The target is GrlR from Pseudomonas, a negative regulator of the type III secretion system. The site is made mostly of loops, with a few neighbouring strand residues, and offers a mix of hydrophobic side chains, exposed backbone and charged groups.

Target sequence: MASGIFHVEFRASTGDYGDGLVVVKDGAVNGGDPHYLYQGEVPKASGDFESKFTVRKYRDGNVNVVGIDNYTLLAKGRVNYENGTIELRGAVENAPQLTIELRGRKIQPAV

The starting minibinder has 89 residues: SLTPEEQLDNVIGQTGENVEEARRDAEAARRANEAAGGTPESAEDLRNALRNLRRAKRAHAYFLRASIKDTTDEKLRRRWKRILRELLQ

A model of the two together, with the target as the first chain:
Amino acid sequence: MASGIFHVEFRASTGDYGDGLVVVKDGAVNGGDPHYLYQGEVPKASGDFESKFTVRKYRDGNVNVVGIDNYTLLAKGRVNYENGTIELRGAVENAPQLTIELRGRKIQPAV
Amino acid sequence: SLTPEEQLDNVIGQTGENVEEARRDAEAARRANEAAGGTPESAEDLRNALRNLRRAKRAHAYFLRASIKDTTDEKLRRRWKRILRELLQ
């Protein structure tokens, strides 16, 4: 099924790491961590993609891996619903030297 | 609309604001830990605030160095070098 709850782990070009959860359903991506929301789109079928993901701070008390509270990530990646994986690389819009590599694994079906 | 260099300068401003916020948070956590007598909870809060400060400084320094290297705008390069020097003191 072209859906799932994914645990995502990512590394920024700054040398820092982070992780969070995202729900993928009907091509929509919604998720976050204790301080940041992640939103965007992926294909409804397995394959390569280009997409924008927004990251928005919703709670004070942490600094994310790129050091900016709110940004858009311009990403290219691949999703495989058959084995429950997602991979992407992206750069912060208007700050292309701030980059992120991300890997995700499905840990639960989405409802 | 902003030029690419102005957009970079705005992002540098944002990473800088995060350093200053993390610096204030670490100061507050240090004072709270001192006032509490170093309980496990207040010490953990201080450790987390210091980790956040280190993370904020790392991102700011990385982005400053990368931007200094790539820009052709000498006025911005001089400004960013000054910011980086102050950060590393």
């Amino acid at each position: 099924m072209a859906s799932g709850i994914f645990h995502v782990e990512f590394r920024a070009s700054t040398g820092d790491y982070g992780d969070g959860l995202v729900v993928v359903k009907d091509g929509a991506v919604n998720g976050g961590d204790p301080h940041y929301l992640y939103q965007g789109e992926v294909p409804k079928a397995s394959g390569d993609f280009e997409s924008k993901f927004t990251v928005r701070k919703y709670r004070d008390g942490n600094v994310n891996v790129v050091g900016i509270d709110n940004y858009t990530l311009l990403a290219k990646g691949r999703v495989n619903y058959e084995n429950g994986t997602i991979e992407l690389r992206g750069a912060v819009e208007n700050a292309p030297q701030l980059t992120i590599e991300l890997r995700g694994r499905k840990i639960q079906p989405a409802v | 609309s902003l030029t690419p260099e102005e957009q970079l300068d705005n992002v540098i401003g944002q990473t800088g604001e995060n350093v200053e916020e993390a610096r204030r948070d670490a100061e507050a956590a240090r004072r709270a830990n001192e006032a509490a007598g170093g309980t496990p909870e207040s010490a953990e809060d201080l450790r987390n605030a210091l980790r956040n400060l280190r993370r904020a400084k790392r991102a700011h320094a990385y982005f400053l160095r990368a931007s200094i290297k790539d820009t052709t705008d000498e006025k911005l390069r001089r400004r960013w070098k000054r910011i980086l020097r102050e950060l590393l003191q």

All structures and binding outcomes here are computed, and none has been tested by experiment.

At the start, binder helix 1 runs along the target's Gly67 to Asp69 and touches its Asn94 and Ala95. Helix 2 faces the target's Ser13 to Asp16, Val63, Gln97 and Leu98. Each design is made from the current lead, initially this starting sequence, and judged against it. Mutations carry forward only when their design ranks better.

## Design 1

With p.Thr15Met and p.Phe63Tyr in the binder, computed binding is essentially unchanged. Met15 trades the threonine's contact with target Gly67 for target Ile68 and Leu98, while Tyr63 keeps target Ala95 and Leu98 and adds Gln97. Binder Val11 loses its contact with target Ile68, so the packing may simply be redistributed. The starting sequence remains the lead.

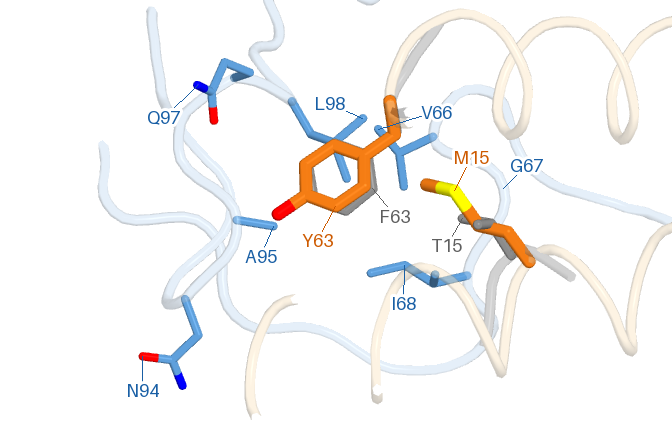
The mutations p.Phe63Tyr and p.Thr15Met, with old side chains gray, new ones orange, and target residues including Ile68, Ala95 and Leu98 blue. These views use one predicted model apiece and draw its polar contacts as dashes; some don't hold up in repeat predictions, and the text doesn't count them.

## Design 2

Pairing p.Ala22Ser with p.Ala66Glu gives a predicted gain. Binder Ala22 has no steady partner, whereas Ser22 just grazes target Val63. Glu66 rests against target Gln97, as the alanine does. These small differences do not explain the gain, but both mutations enter the new lead.

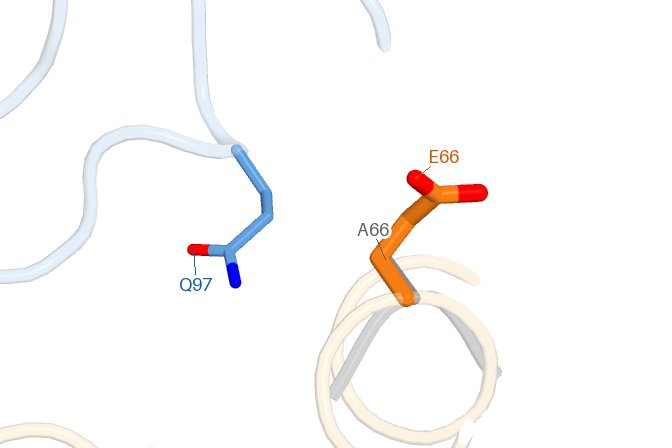
The p.Ala66Glu mutation beside target Gln97.

## Design 3

The design carrying p.Gln7Asn and p.Ala56Val ranks far worse and has no reliable modelled pose. In the current lead, binder Gln7 lies against target Asn94, and binder Ala56 against target Val63. A shorter amide may fall short of its partner, or a branched valine may crowd a close fit.

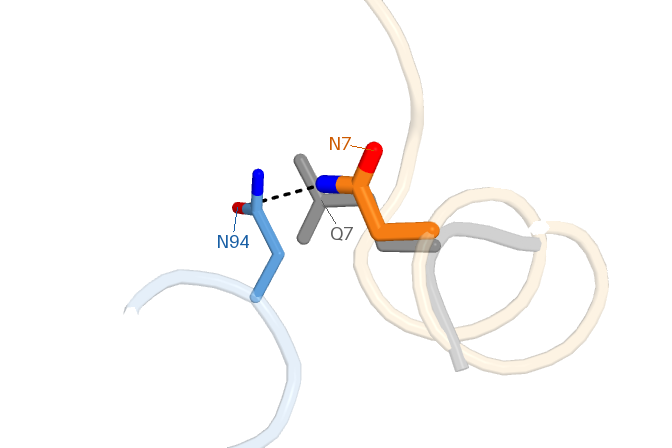
The p.Gln7Asn mutation beside target Asn94.

## Design 4

Combining p.Asn18Tyr, p.Phe63Arg and p.Ser67Gln sends computed binding sharply down, leaving the binder's placement uncertain. The lead's Asn18 hydrogen-bonds to target Asp69 and the Gly67 backbone, while its Ser67 only brushes target Gln97. Its Phe63 covers target Ala95, Gln97 and Leu98, a largely nonpolar patch where arginine's charge could be costly to bury.

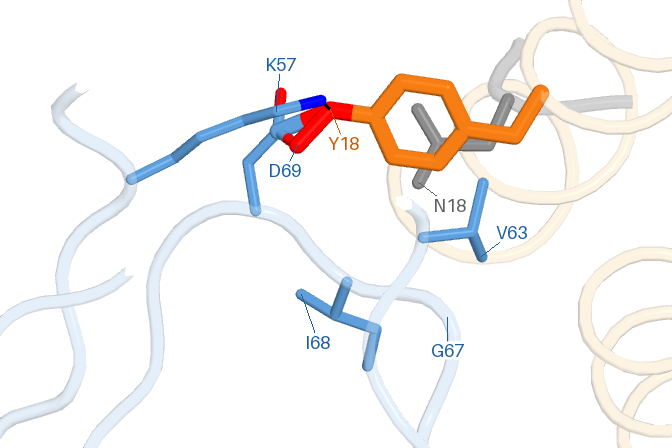
The p.Asn18Tyr mutation with target Lys57, Gly67 and Asp69.

## Design 5

After p.Arg58Pro, p.Tyr62His and p.Phe63Tyr, the modelled interaction gets much weaker. Binder Arg58's salt bridge to target Asp16 disappears, and the proline, a poor residue within a helix, scarcely reaches target Thr14. His62 preserves the tyrosine's hydrogen bonds to target Ser13 and the Gln97 backbone but loses target Leu98. Tyr63 keeps the phenylalanine's partners, making the other two mutations likelier causes. Binder Asn18 also loses its bond to target Asp69.

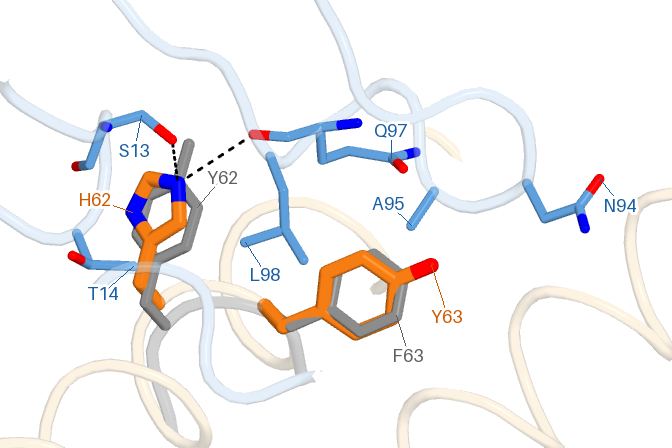
The mutations p.Tyr62His and p.Phe63Tyr among target Ser13, Thr14, Gln97 and Leu98.

## Design 6

The pair p.Arg58Val and p.Ala59Leu brings a large predicted loss, with no dependable pose. Valine cannot replace the arginine's salt bridge to target Asp16. Binder Ala59 lightly touches target Thr14, Val66 and Gly67, and that space may be too shallow for leucine.

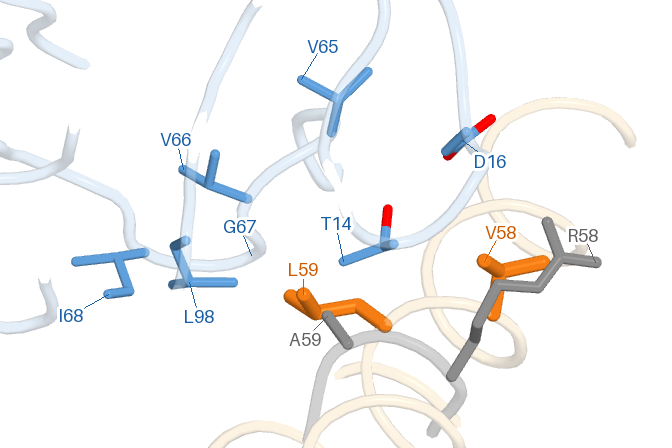
The mutations p.Ala59Leu and p.Arg58Val near target Thr14, Asp16, Val66 and Gly67.

## Design 7

With p.Gln7Gly, p.Leu8Val and p.Arg58Pro, the design is expected to be a much weaker binder, and its docking is unresolved. In the lead, Gln7 meets target Asn94, Leu8 skims the same loop, and Arg58 pairs with target Asp16. Besides removing interacting side chains, glycine and proline could each destabilize a helix.

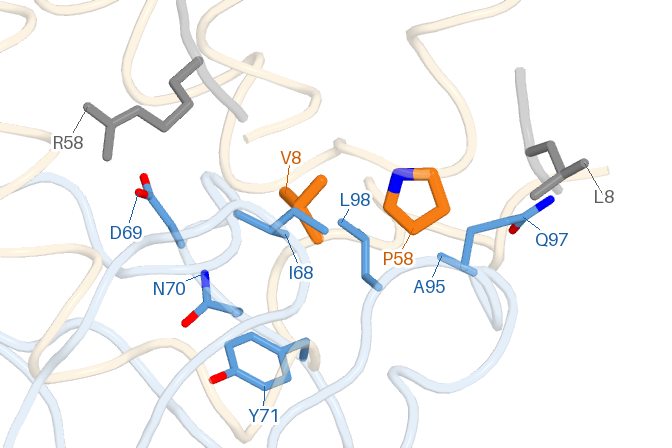
The mutations p.Arg58Pro and p.Leu8Val, laid onto the earlier design's pose, with target Ile68, Ala95 and Leu98.

## Design 8

Computed binding falls steeply with p.Asn52Leu, p.Arg58Asn and p.Phe63Tyr, and no convincing complex emerges. Leucine lacks the amide of binder Asn52, which hydrogen-bonds to the target's Gly61 backbone, and Asn58 has no charge to offer target Asp16. Lost polar contacts seem a likelier cause than Tyr63, which design 1 accommodates.

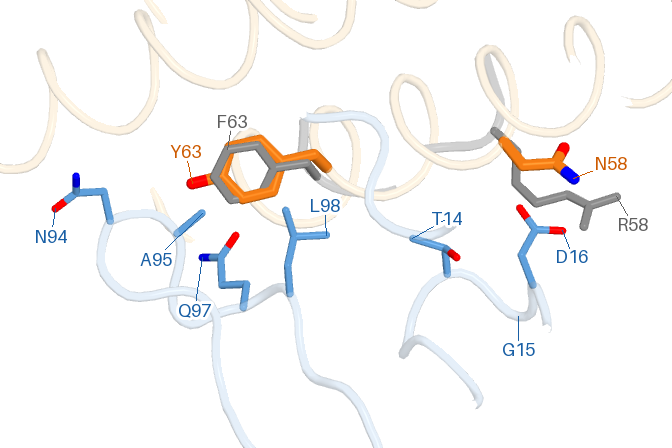
The mutations p.Phe63Tyr and p.Arg58Asn with target Asp16, Ala95 and Leu98.

## Design 9

Introducing p.Ala56Phe and p.Asp70Thr makes the modelled interaction far weaker, with no trustworthy pose. A phenyl ring may not fit where binder Ala56 meets target Val63. Threonine may also fail to reproduce binder Asp70's hydrogen bond to target Gln97.

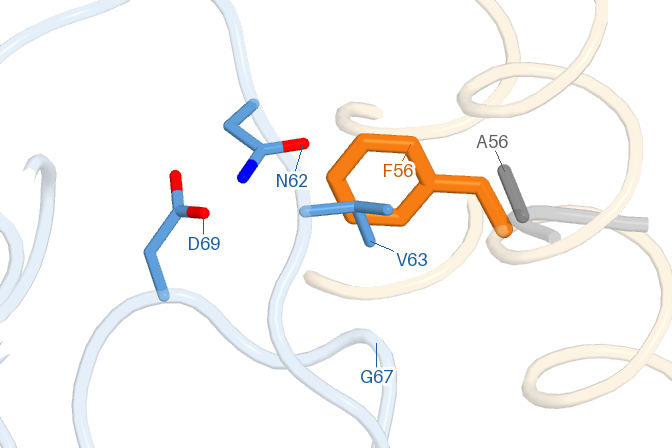
The p.Ala56Phe mutation near target Asn62, Val63 and Gly67.

## Design 10

Together, p.Gln14Ile, p.Ala56Ser and p.Tyr62Thr rank far worse, and the binder cannot be placed with confidence. The lead's Gln14 and Ala56 touch target Ile68 and Val63, respectively. Its Tyr62 spans two target loops, hydrogen-bonding to Ser13 and the Gln97 backbone while lying against Thr14 and Leu98. Threonine keeps a hydroxyl but probably lacks the reach.

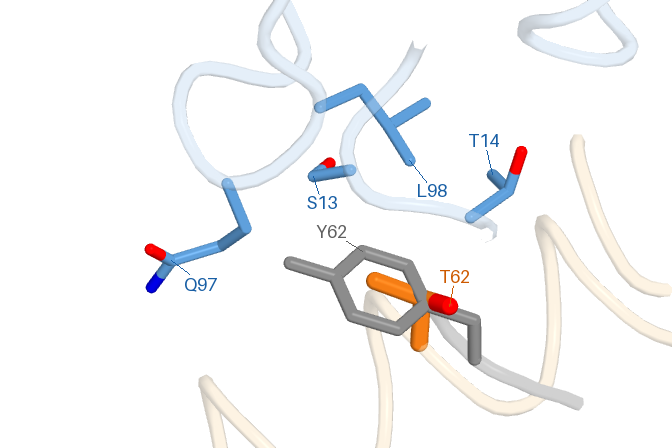
The p.Tyr62Thr mutation with target Ser13, Thr14, Gln97 and Leu98.

## Design 11

For p.Leu8Val with p.Ser22Leu, the result is a large predicted loss and an uncertain pose. Both positions are peripheral in the lead, where Leu8 grazes target Asn94 to Gln97 and Ser22 grazes target Val63. Leucine might be too bulky at position 22, though such light contacts explain little.

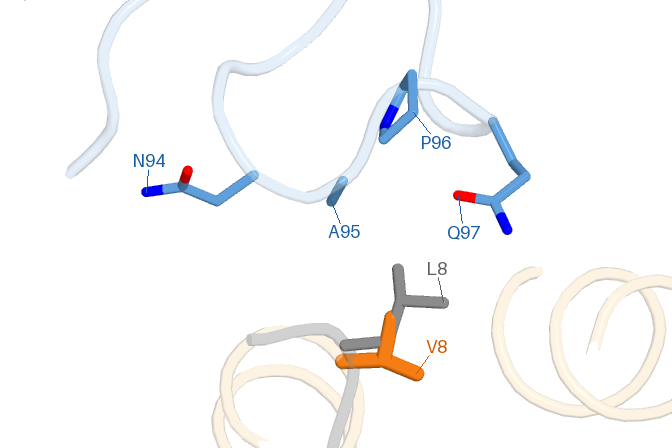
The p.Leu8Val mutation beside target Asn94 to Gln97.

## Design 12

The set p.Val11Phe, p.Arg58Met and p.Glu66Pro greatly lowers computed binding and yields no settled pose. Phenylalanine may overfill binder Val11's place against target Ile68 and Ala95. Methionine cannot form the salt bridge to target Asp16, and proline could distort helix 2 beside target Gln97.

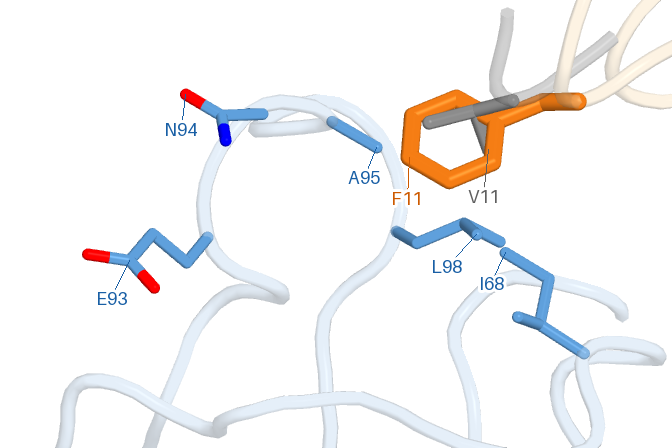
The p.Val11Phe mutation among target Ile68, Asn94, Ala95 and Leu98.

## Design 13

A design with p.Gln14Arg, p.Arg58Glu and p.Asp70Glu is expected to bind far more weakly. Its geometry is unreliable, but in the lead's arrangement Glu58 would face the like charge of target Asp16. Arg14 would bring a charge to target Ile68, and the longer Glu70 might misalign the hydrogen bond to target Gln97.

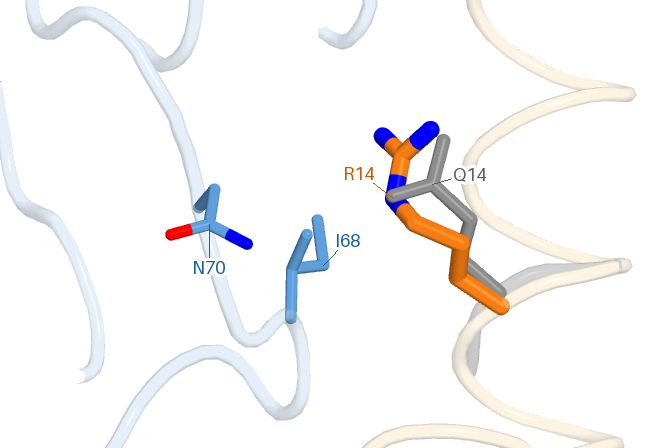
The p.Gln14Arg mutation, laid onto the earlier design's pose, with target Ile68 and Asn70.

## Design 14

With p.Arg55Trp and p.Arg58Glu, the modelled interaction weakens greatly and has no clear arrangement. Both arginines form salt bridges to target Asp16 in the lead, and Arg55 also hydrogen-bonds to target Asn62 and the Val63 backbone. An indole and a carboxylate are unlikely to rebuild that network.

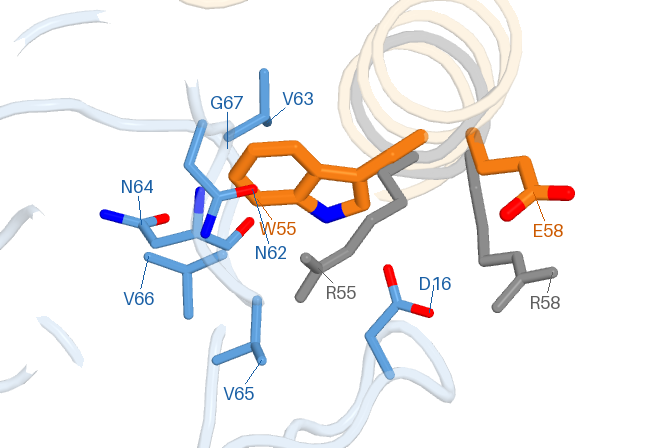
The mutations p.Arg55Trp and p.Arg58Glu, laid onto the earlier design's pose, with target Asp16, Asn62 and Val63.

## Design 15

Combining p.Leu8Val, p.Phe63Ile and p.Glu66Ala raises computed binding, and all three carry forward. Val8 still only skims the target's Asn94 loop, Ile63 keeps just target Leu98 of the ring's partners, and the restored Ala66 stays against target Gln97. Elsewhere, binder Val11 gains target Asn94 and binder Arg58 gains target Thr14, so smaller side chains may let the helices settle differently. Val8's presence here suggests that the accompanying mutations drive the losses in designs 7 and 11.

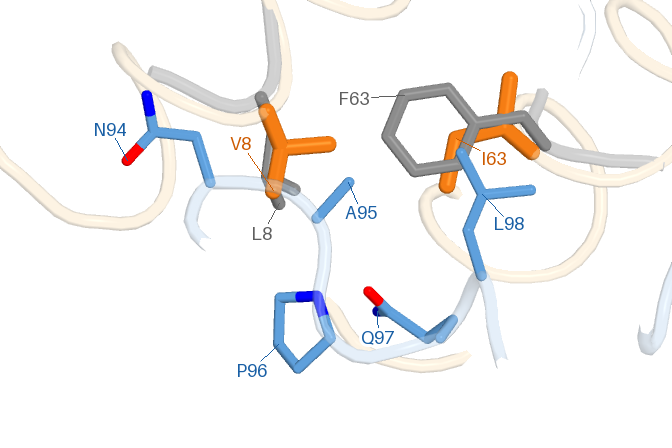
The mutations p.Phe63Ile and p.Leu8Val along target Asn94 to Leu98.

## Design 16

The trio p.Val11Glu, p.Arg55Asn and p.Ala59Pro ranks far below the current lead, without a credible pose. Glutamate would put a charge where binder Val11 meets target Ile68, Asn94 and Ala95. Asparagine lacks the charge and length that link binder Arg55 to target Asp16 and the Tyr17 and Val63 backbones. Proline may also kink helix 2.

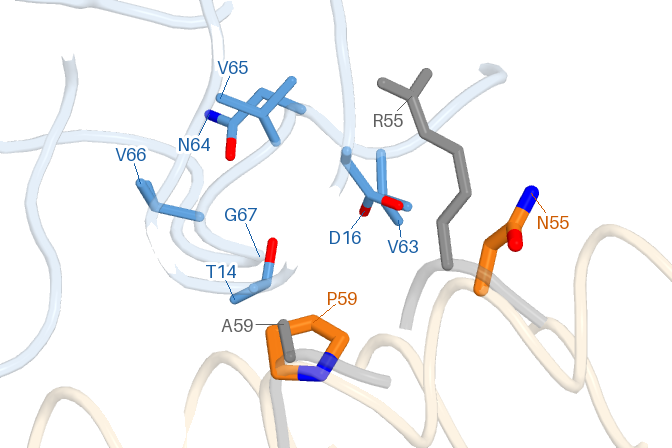
The mutations p.Arg55Asn and p.Ala59Pro near target Thr14, Asp16 and Val63.

## Design 17

Making p.Ala56Ile, p.Ala66Tyr and p.Asp70Asn produces a large predicted loss. Ile56 keeps target Val63 and adds Gly67, Tyr66 stays on target Gln97, and binder Arg55 picks up target Val65. However, Asn70 loses the aspartate's hydrogen bond to target Gln97, and binder Gln14 leaves target Ile68. The added bulk may shift the binder at a cost that new contacts cannot repay.

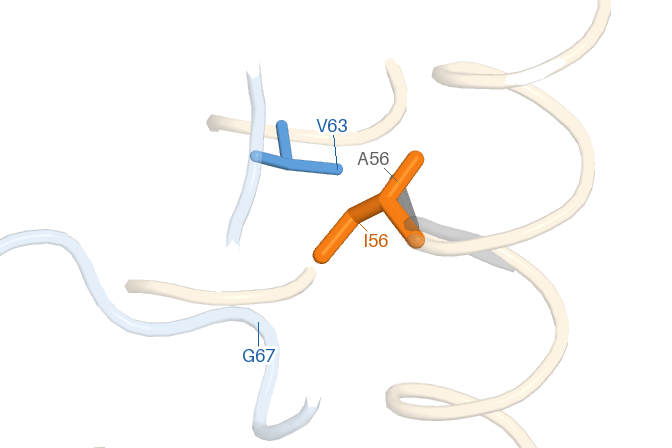
The p.Ala56Ile mutation beside target Val63 and Gly67.

## Design 18

With p.Arg55Leu, p.Ala56Ile and p.Tyr62Lys, computed binding drops a long way, and the complex is poorly defined. Leucine cannot supply the arginine's bonds to target Asp16 and nearby backbone, and isoleucine again adds bulk at target Val63. Lysine lacks the ring that lies between the target's Ser13 and Gln97 loops. Any of these could contribute.

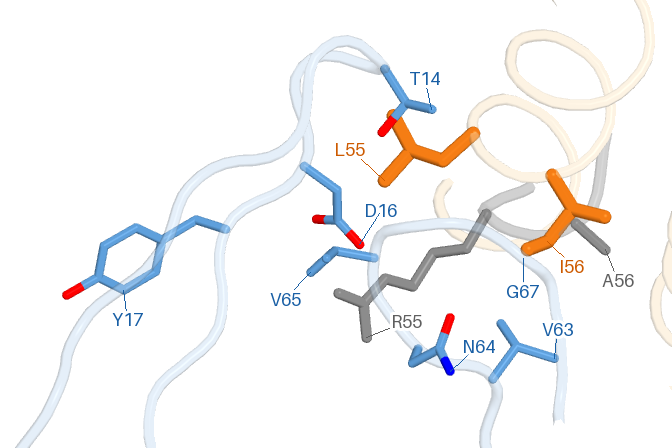
The mutations p.Arg55Leu and p.Ala56Ile with target Asp16, Tyr17 and Val63.

## Design 19

The design with p.Asn18Val, p.Glu21Arg and p.Ile63Leu is expected to be a stronger binder and becomes the lead. Val18 exchanges hydrogen bonds to target Gly67 and Asp69 for packing against target Val63 and Gly67. Where Glu21 has no steady contact, Arg21 forms a salt bridge to target Asp69, despite the nearby positive charge of target Lys57. Leu63 stays on target Leu98, and binder Arg55 regains its bond to target Asn62. Positions 18 and 21 plausibly cooperate, one covering nonpolar surface as the other takes over the acid, though neither is tested alone.

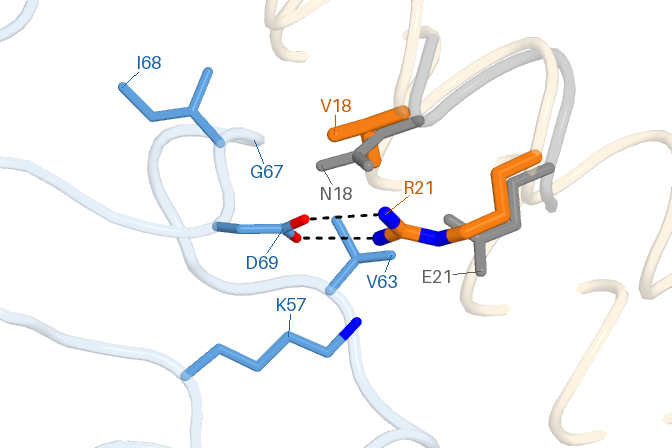
The mutations p.Asn18Val and p.Glu21Arg with target Lys57, Val63, Gly67 and Asp69.

## What the predictions favor

Design 19 is the best overall and ranks far better than the start, from which it differs by p.Leu8Val, p.Asn18Val, p.Glu21Arg, p.Ala22Ser and p.Phe63Leu.

Its sequence: SLTPEEQVDNVIGQTGEVVERSRRDAEAARRANEAAGGTPESAEDLRNALRNLRRAKRAHAYLLRASIKDTTDEKLRRRWKRILRELLQ

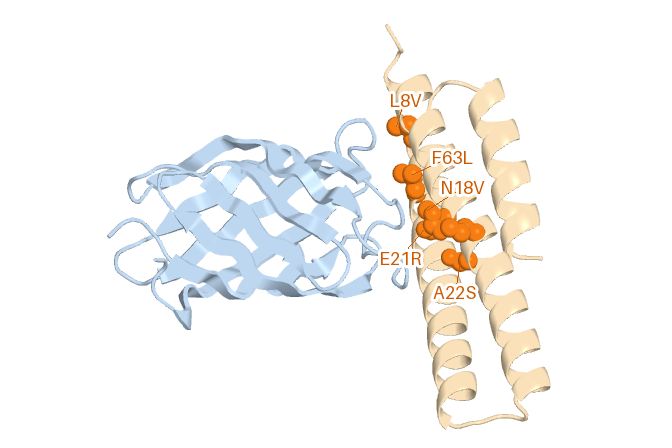
The whole final complex, with the target pale blue, the binder pale orange, and side chains that differ from the start as orange spheres.

Because every design changes several residues, preferences at single positions are inferences. On helix 2, the predictions favor arginines at binder positions 55 and 58 to pair with target Asp16, and a tyrosine at 62 to bridge the target's Ser13 and Gln97 loops. Binder Asn52 and Asp70 flank these with hydrogen bonds to the target's Gly61 backbone and Gln97. Binder position 63 suits a hydrophobic side chain against target Leu98, and leucine or isoleucine is enough.

On helix 1, the favored pattern is compact valines at 8, 11 and 18, along the target's Asn94, Ala95, Ile68 and Val63, with an arginine at 21 facing target Asp69. Binder Gln7 adds packing against target Asn94, and binder Gln14 and Thr15 against target Ile68.

The predictions argue against removing or reversing the binder's charges at 55 and 58, giving up Tyr62, placing charges at 11 or 63, and putting proline in helix 2. They also favor keeping binder positions 22, 56 and 59 small, since every design with a bulkier group than serine at one of them ranks far worse.